Engineer: The target is a DUF1822 family protein from Cyanophyceae: MKLIFSVRTDPQPSEPTVKRAKLFDVEFQLGRQPAVLLMAITPETEQKVGVLVQLHPANGETYLPTNFQLSLLTETGEILQTVQSRSQDNYIQLKRFRGLVGERFNLQLRLGSTSIKESFTI

The starting binder is this nanobody, numbered sequentially along its chain: EVQLVESGGGLVQAGGSLRLFCAASGFTSDDKISAWLRQAPGKRREWVALIISDEFTFYADSVKDRFTISRDNAKNTVSLQMNSLKPEDTAIYFCARQYSEYRILWGQGTQVTVSS

This is the structural model for those sequences.
Amino acid sequence: MKLIFSVRTDPQPSEPTVKRAKLFDVEFQLGRQPAVLLMAITPETEQKVGVLVQLHPANGETYLPTNFQLSLLTETGEILQTVQSRSQDNYIQLKRFRGLVGERFNLQLRLGSTSIKESFTI
Amino acid sequence: EVQLVESGGGLVQAGGSLRLFCAASGFTSDDKISAWLRQAPGKRREWVALIISDEFTFYADSVKDRFTISRDNAKNTVSLQMNSLKPEDTAIYFCARQYSEYRILWGQGTQVTVSS
């Protein structure tokens, strides 16, 4: 599954806009395990955005499976961050990161021997 | 005891407004993330509004410019002002608030019904 999103790129040079941030939630399957990826995008400057990425259980479940990994990768596949669920975690979250408009990054999701990698463009 | 109590739901005509409230008690950790989600019959639960550290608010496109999330730290409450309500906003609305690292508490939900 690929998720494409963009940040508004036409800010007026006046009052701070009411933080025109976007919130996306996308349900996906990792093998037989459904889950929800939540992304929140904050414009910080005309060229930079802040990005928050969370992994949540699917509808009807309270907790993530134990050892569900969420990793941020560079475009070339180097791991920048990894977070892993523990017993009774309701969600996990990457440390908030920044990107430039047009920059690409990868997220990797892993549970047991099953993984997926998805590319995103800011 | 740690609790979330939601209130303010009900029946309203299309074009009307409601304000939901979510009161928390028993928390001793910082509350950095609070959110409102909703679930309509036969649909998955969706995230509609998120507030982080009182600096940033985030809205799903379906409710942007109509809903406003806010937090009152002195009263330990989070609210959702819902204006220009539409029948498709009919759902059970759930409050979610960060309890500790990677732990979120959920309210029991409050019904919002928007008649046409």

Analyst: All structures and changes in binding here are computed rather than measured.

Engineer: Would E to D at position 55 and Y to G at position 102 make the binder better?

Analyst: Binder E55 has no steady contact. Y102, in CDR3, lies against target V83, D89, Y91 and I92 and hydrogen-bonds to the backbone of N90 and Q93. Probably not; the mutant looks far worse. No reliable bound structure emerges, and neither replacement can be blamed alone.

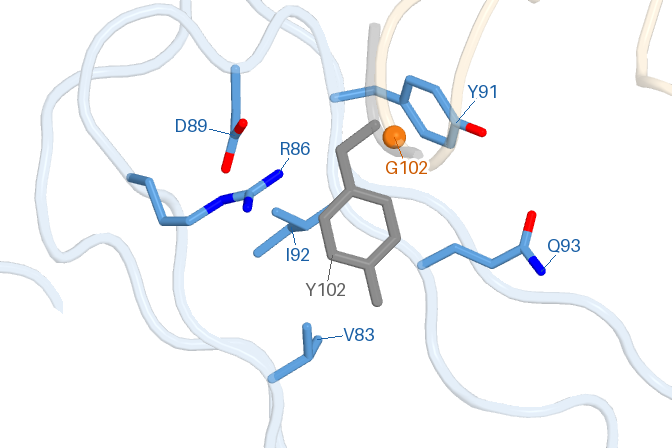
Y to G at position 102 is overlaid on the earlier pose, with the old side chain gray, the new residue orange, and target residues including D89, Y91 and I92 blue. Only one of the repeated predictions is pictured each time, with dashes for its possible hydrogen bonds; the text follows the consensus of the predictions, so the two can differ.

Engineer: Are E to G at position 55 and F to I at position 56 expected to weaken the starting binder?

Analyst: Both are in CDR2, where E55 lacks a steady partner and F56 rests on target T42. Yes, predicted binding is far weaker. The mutant has no convincing placement. Glycine may loosen the loop, or isoleucine may substitute poorly for the flat ring.

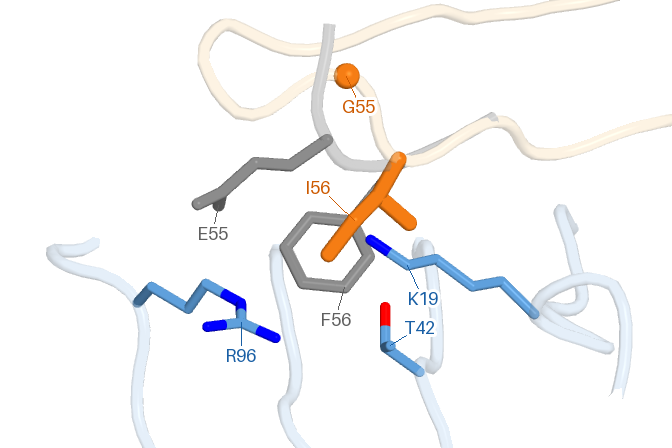
E to G at position 55 and F to I at position 56 are overlaid on the earlier pose near target K19, T42 and R96.

Engineer: Is it true that the mutant with F to L at position 58 and I to V at position 104 is expected to bind more poorly?

Analyst: In CDR2, F58 covers target A21, L23 and A40. In CDR3, I104 touches target Y91, and its backbone hydrogen-bonds to N90. Yes, it is predicted to bind far more poorly, with no dependable pose. Both side chains shrink, which may leave hydrophobic surface uncovered.

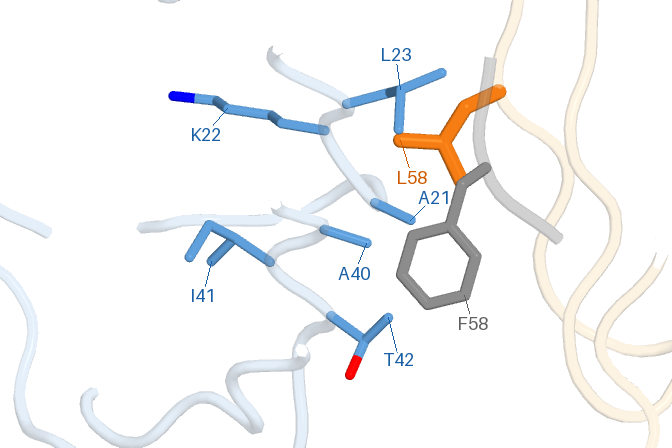
F to L at position 58 is shown with target A21, L23 and A40.

Engineer: How does I to Q at position 33 with F to I at position 56 fare against the starting design?

Analyst: I33, in CDR1, grazes target Q54, Y91 and Q93, while binder F56 meets target T42. It fares much worse in the predictions, and its placement is uncertain. Removing the F56 ring is again a suspect, though the added polarity at 33 could also matter.

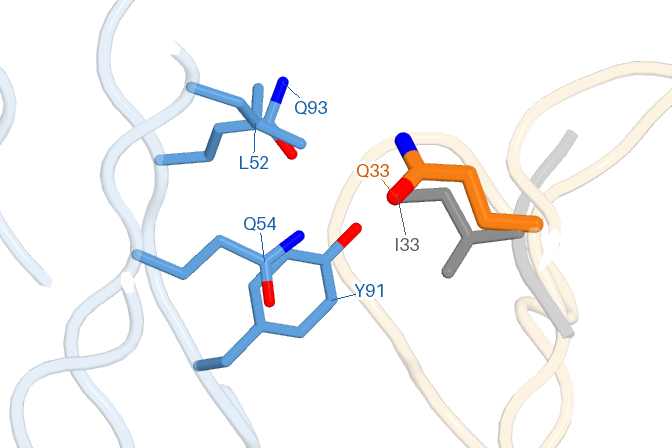
I to Q at position 33 is overlaid on the earlier pose beside target Q54, Y91 and Q93.

Engineer: Is the effect of L to S at position 50 and F to L at position 58 positive, negative or null?

Analyst: Both CDR2 residues press on target L23, with F58 also reaching target A21 and A40. The predicted effect on affinity is strongly negative. No clear binding mode appears. A small polar serine and a smaller leucine probably thin the hydrophobic cover over L23.

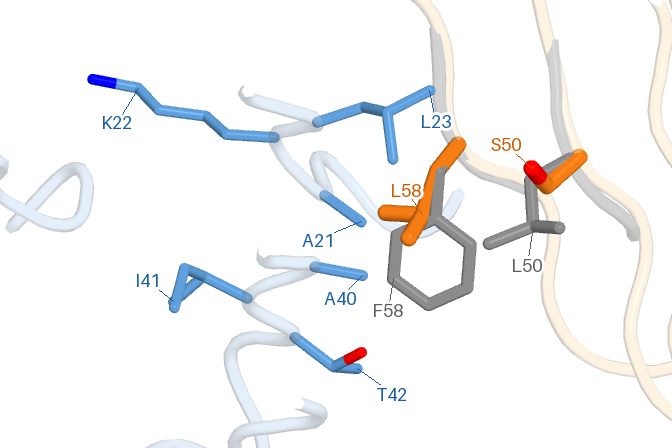
L to S at position 50 and F to L at position 58 are overlaid on the earlier pose around target A21, L23 and A40.

Engineer: Would Y to G at position 102 with I to M at position 104 improve the binder?

Analyst: Binder Y102 contacts target V83, D89, Y91, I92 and Q93, binder I104 meets target Y91, and both backbones bond to N90. Probably, yes; this becomes the best design so far. G102 retains only the N90 bond, while M104 keeps isoleucine's contacts. The tyrosine ring is therefore dispensable here. Flexible methionine may settle better against target Y91, but the contacts don't explain the gain.

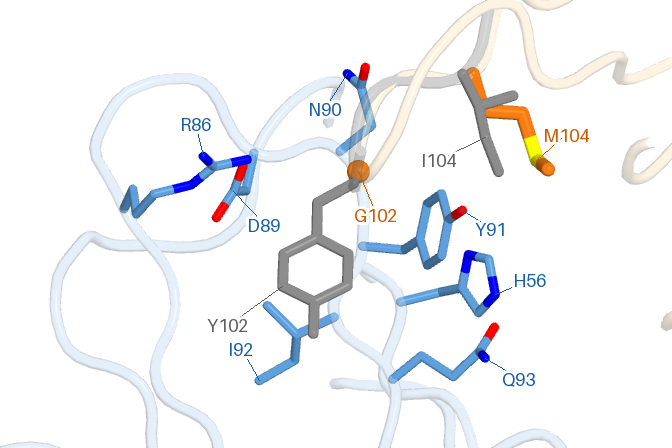
Y to G at position 102 and I to M at position 104 are shown with target D89, N90 and Y91.

Engineer: With those carried forward, are F to K at position 56 and E to S at position 101 expected to make a weaker binder?

Analyst: Binder F56 sits on target T42, and E101 in CDR3 brushes target R86. Yes, a far weaker one is predicted, without a trustworthy pose. Lysine may be a poor stand-in for the ring, although serine's share is unknown.

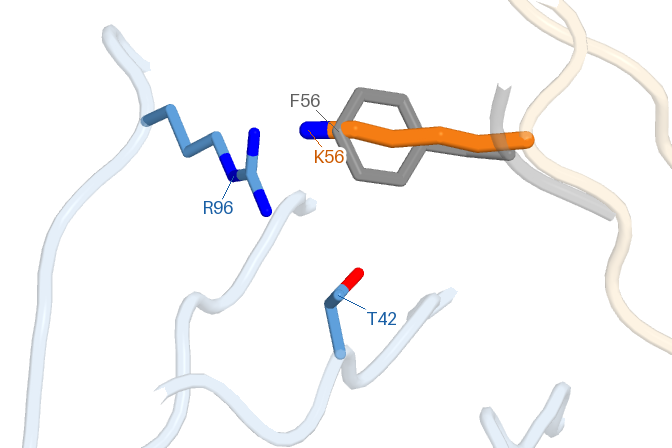
F to K at position 56 is overlaid on the earlier pose near target T42 and R96.

Engineer: My colleague thinks F to D at position 56 with R to I at position 103 lowers the predicted affinity. Is that so?

Analyst: Binder F56 touches target T42. R103, in CDR3, forms a salt bridge with target D89, lies against Q88 and bonds to its backbone, but sits near positively charged R86. The prediction agrees, by a wide margin. No credible complex results. Trading a ring for a charge at 56 may be costly, though its effect can't be separated from that at 103.

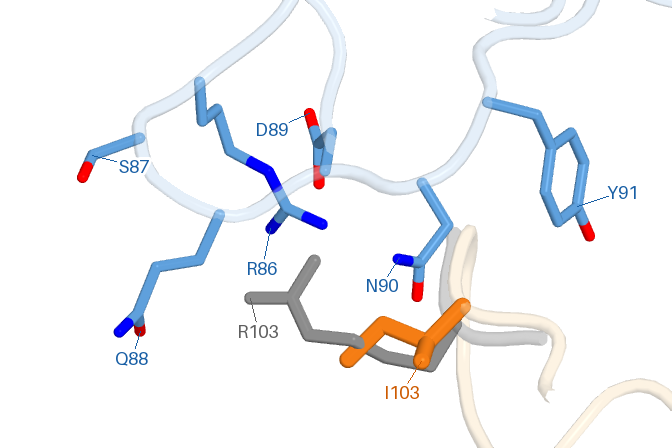
R to I at position 103 is overlaid on the earlier pose beside target R86, Q88 and D89.

Engineer: How does Y to F at position 59 with G to I at position 102 compare with the best design so far?

Analyst: Both old residues make backbone-to-backbone hydrogen bonds, binder Y59 with target L23 and binder G102 with target N90. It is predicted to fare far worse, with its position unresolved. Isoleucine branches close to the backbone and may constrain CDR3, or the lost hydroxyl at 59 may matter.

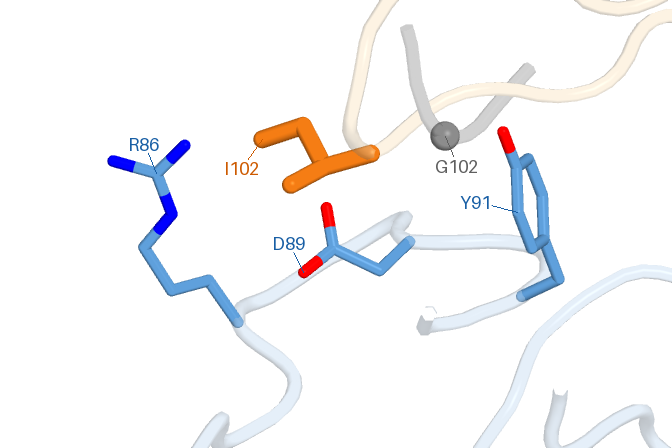
G to I at position 102 is shown with target R86, D89 and Y91.

Engineer: Is F to N at position 58 with G to I at position 102 positive, negative or null for computed affinity?

Analyst: Binder F58 now spans target A21 through L23 and A40 through T42, and binder G102 bonds to target N90. Sharply negative, as modelled. There is no reliable pose, but small, polar asparagine seems ill suited to bridging two strands as the ring does. Isoleucine may add to the loss.

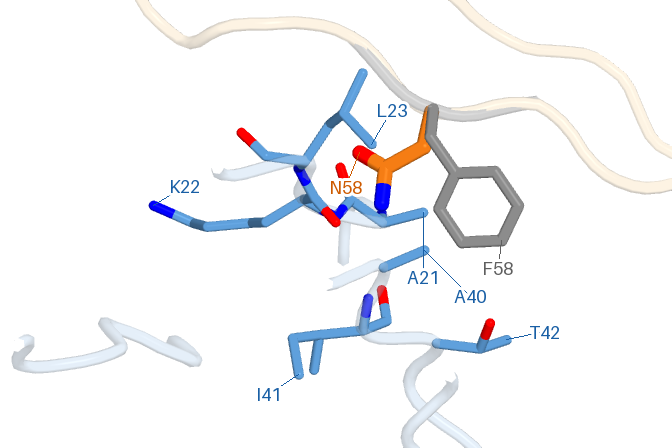
F to N at position 58 is overlaid on the earlier pose against target A21, L23, A40 and T42.

Engineer: Would T to N at position 28 and R to L at position 103 make the binder better?

Analyst: T28, in CDR1, has no steady contact, while binder R103 engages target Q88 and D89, close to R86. Probably, yes, and this is now the best design so far. N28 also lacks a partner. L103 only skims target Q88, N90 and Y91, but binder G102 gains a backbone bond with target Y91. That bond and reduced repulsion from R86 may outweigh the lost salt bridge, though neither replacement is isolated.

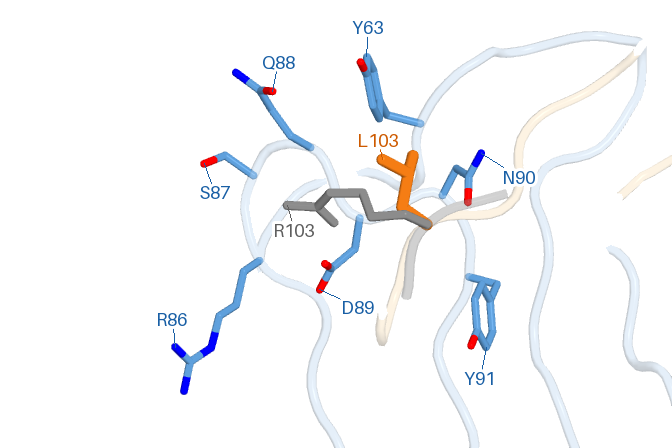
R to L at position 103 is shown with target R86, Q88, D89, N90 and Y91.

Engineer: Keeping that pair, do F to I at position 56 and F to W at position 58 weaken modelled binding?

Analyst: Binder F56 meets target T42, and F58 bridges the target strands carrying L23 and A40. Yes, predicted binding is much weaker. I56 touches target A21 and T42, but W58 keeps only target L23. The pose shifts: binder T57 and Q98 gain contacts with target A21 and Y91, while binder R44, Y59 and G102 lose hydrogen bonds to target D25, L23 and Y91, respectively. Tryptophan may be too bulky for phenylalanine's place.

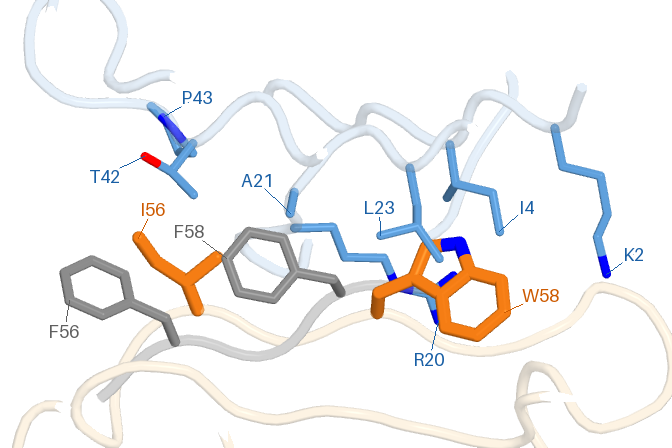
F to I at position 56 and F to W at position 58 are shown with target A21, L23 and T42.

Engineer: Is it true that the mutant with L to D at position 50 and M to D at position 104 is predicted to bind more poorly?

Analyst: Binder L50 leans on target L23. Binder M104 lies against target Y91 and bonds through its backbone to N90. Yes, far more poorly by prediction, with no settled placement. Burying carboxylates against a leucine and an aromatic ring probably strips them of water without adequate compensation.

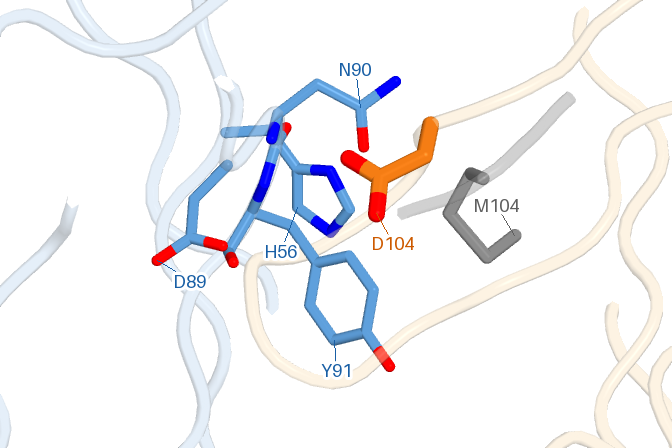
M to D at position 104 is overlaid on the earlier pose near target H56, N90 and Y91.

Engineer: How does the mutant with L to K at position 50 and G to L at position 102 fare?

Analyst: Binder L50 contacts target L23, and binder G102 pairs with the backbone of target N90 and Y91. It is expected to fare far worse. No convincing complex emerges. Charge at 50 again seems a poor match for L23, although leucine at 102 may contribute.

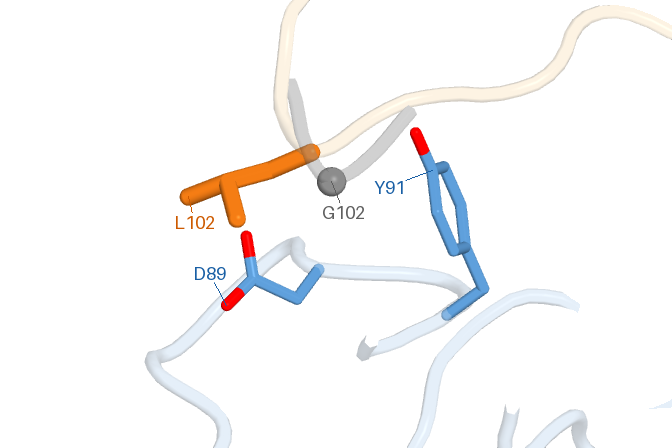
G to L at position 102 is overlaid on the earlier pose beside target D89 and Y91.

Engineer: Is the effect of I to P at position 52 and F to I at position 58 positive, negative or null?

Analyst: I52, in CDR2, lightly touches target L52, and binder F58 covers its two-strand patch. The computed effect is strongly negative. P52 has no steady contact, I58 reaches only target A21, L23 and A40, and in the shifted pose binder L50 loses target L23. Proline may distort CDR2, and isoleucine lacks the ring's breadth.

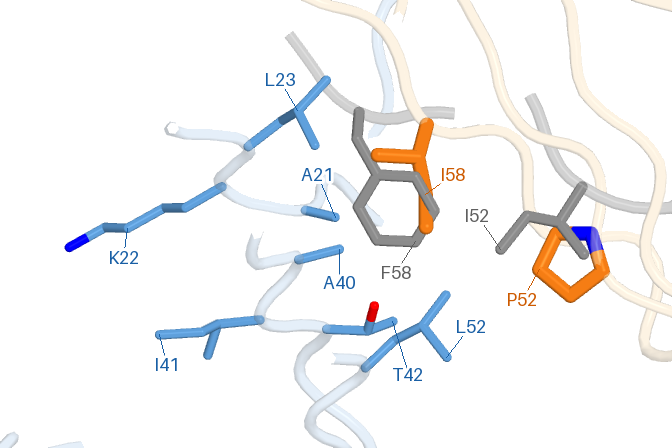
I to P at position 52 and F to I at position 58 are shown with target A21, L23, A40 and L52.

Engineer: Would E to D at position 101 and G to D at position 102 improve it?

Analyst: Binder E101 grazes target D89 and Y91, while binder G102 bonds to target N90 and Y91. Probably not; it looks far worse. The backbones of binder S100 and D101 bond to target Y91. D102 keeps the N90 bond and forms a salt bridge with target R86, but loses its Y91 bond and presses against target D89. Binder F58 also loses target K22. Repulsion from D89 may outweigh the new bonds.

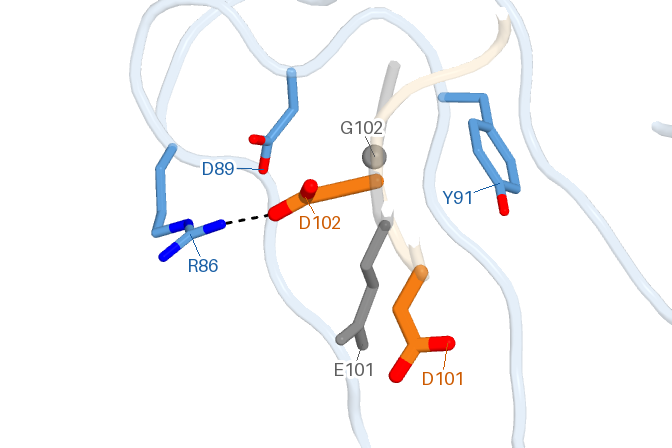
E to D at position 101 and G to D at position 102 are shown with target R86, D89 and Y91.

Engineer: Are L to Y at position 50 and S to G at position 100 expected to give a weaker binder?

Analyst: Binder L50 rests on target L23, and S100 in CDR3 just reaches target Y91. Yes, far weaker in the prediction, with no dependable pose. Tyrosine may crowd the space leucine fills, and glycine may slacken CDR3.

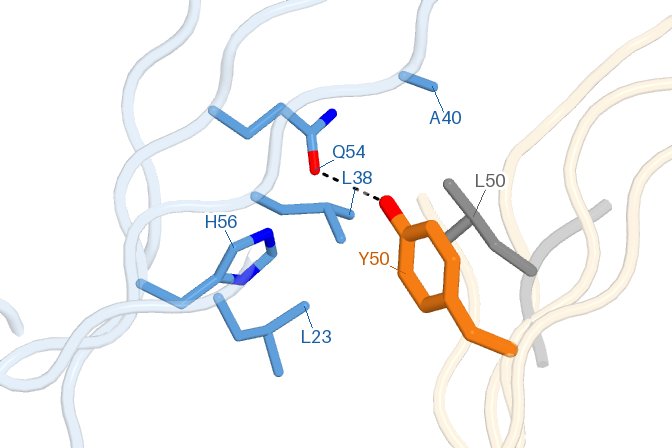
L to Y at position 50 is shown with target L23, L38, A40, Q54 and H56.

Engineer: My colleague thinks S to R at position 100 with G to K at position 102 gives poorer predicted binding. Is that so?

Analyst: Binder S100 brushes target Y91, and binder G102 pairs with the backbone of target N90 and Y91. No, the mutant is predicted to bind more strongly, so both replacements stay. R100 still only brushes Y91. K102 keeps both backbone bonds, adds another to Y91 and lies against target D89, though near R86. In CDR2, E55 gains a backbone bond with target K19, F56 reaches target P43 and T57 meets target V18, while F58 loses target I41. Positive charge may suit acidic D89, but the credit belongs to the pair.

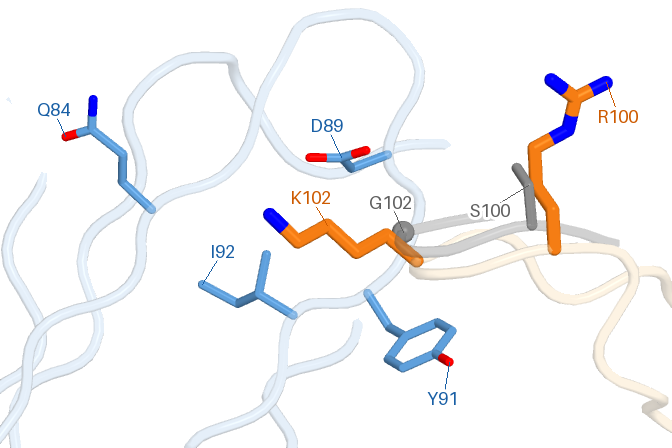
S to R at position 100 and G to K at position 102 are shown with target Q84, D89, Y91 and I92.

Engineer: Which design is best overall?

Analyst: That last mutant, predicted to bind far better than the start, with a confidently modelled interface. It carries N28, R100, K102, L103 and M104: EVQLVESGGGLVQAGGSLRLFCAASGFNSDDKISAWLRQAPGKRREWVALIISDEFTFYADSVKDRFTISRDNAKNTVSLQMNSLKPEDTAIYFCARQYREKLMLWGQGTQVTVSS

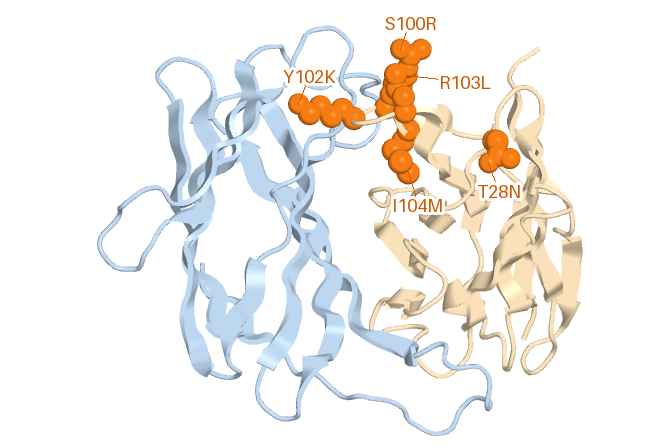
The whole final complex shows the target in pale blue and the binder in pale orange, with side chains that differ from the start as orange spheres.

Engineer: What does this target want from a binder?

Analyst: The predictions favor backbone pairing supported by fitted hydrophobic side chains. Binder E55, T57 and Y59 pair along target K19, A21 and L23. Beside them, the binder does best with leucine at 50 and phenylalanines at 56 and 58. In the framework, R44 forms salt bridges with target D25 and E27, and W47 covers target D25, L38 and H56, though neither is varied.

In CDR3, the predictions favor backbone bonds to target N90 and Y91, with lysine at 102 beside target D89, leucine at 103 and methionine at 104 against target Y91. They argue against charge or a large size change at 50, replacing either phenylalanine, acid at 102 or 104, and isoleucine or leucine at 102. Because every mutant carries two replacements, each preference at a single position remains an inference.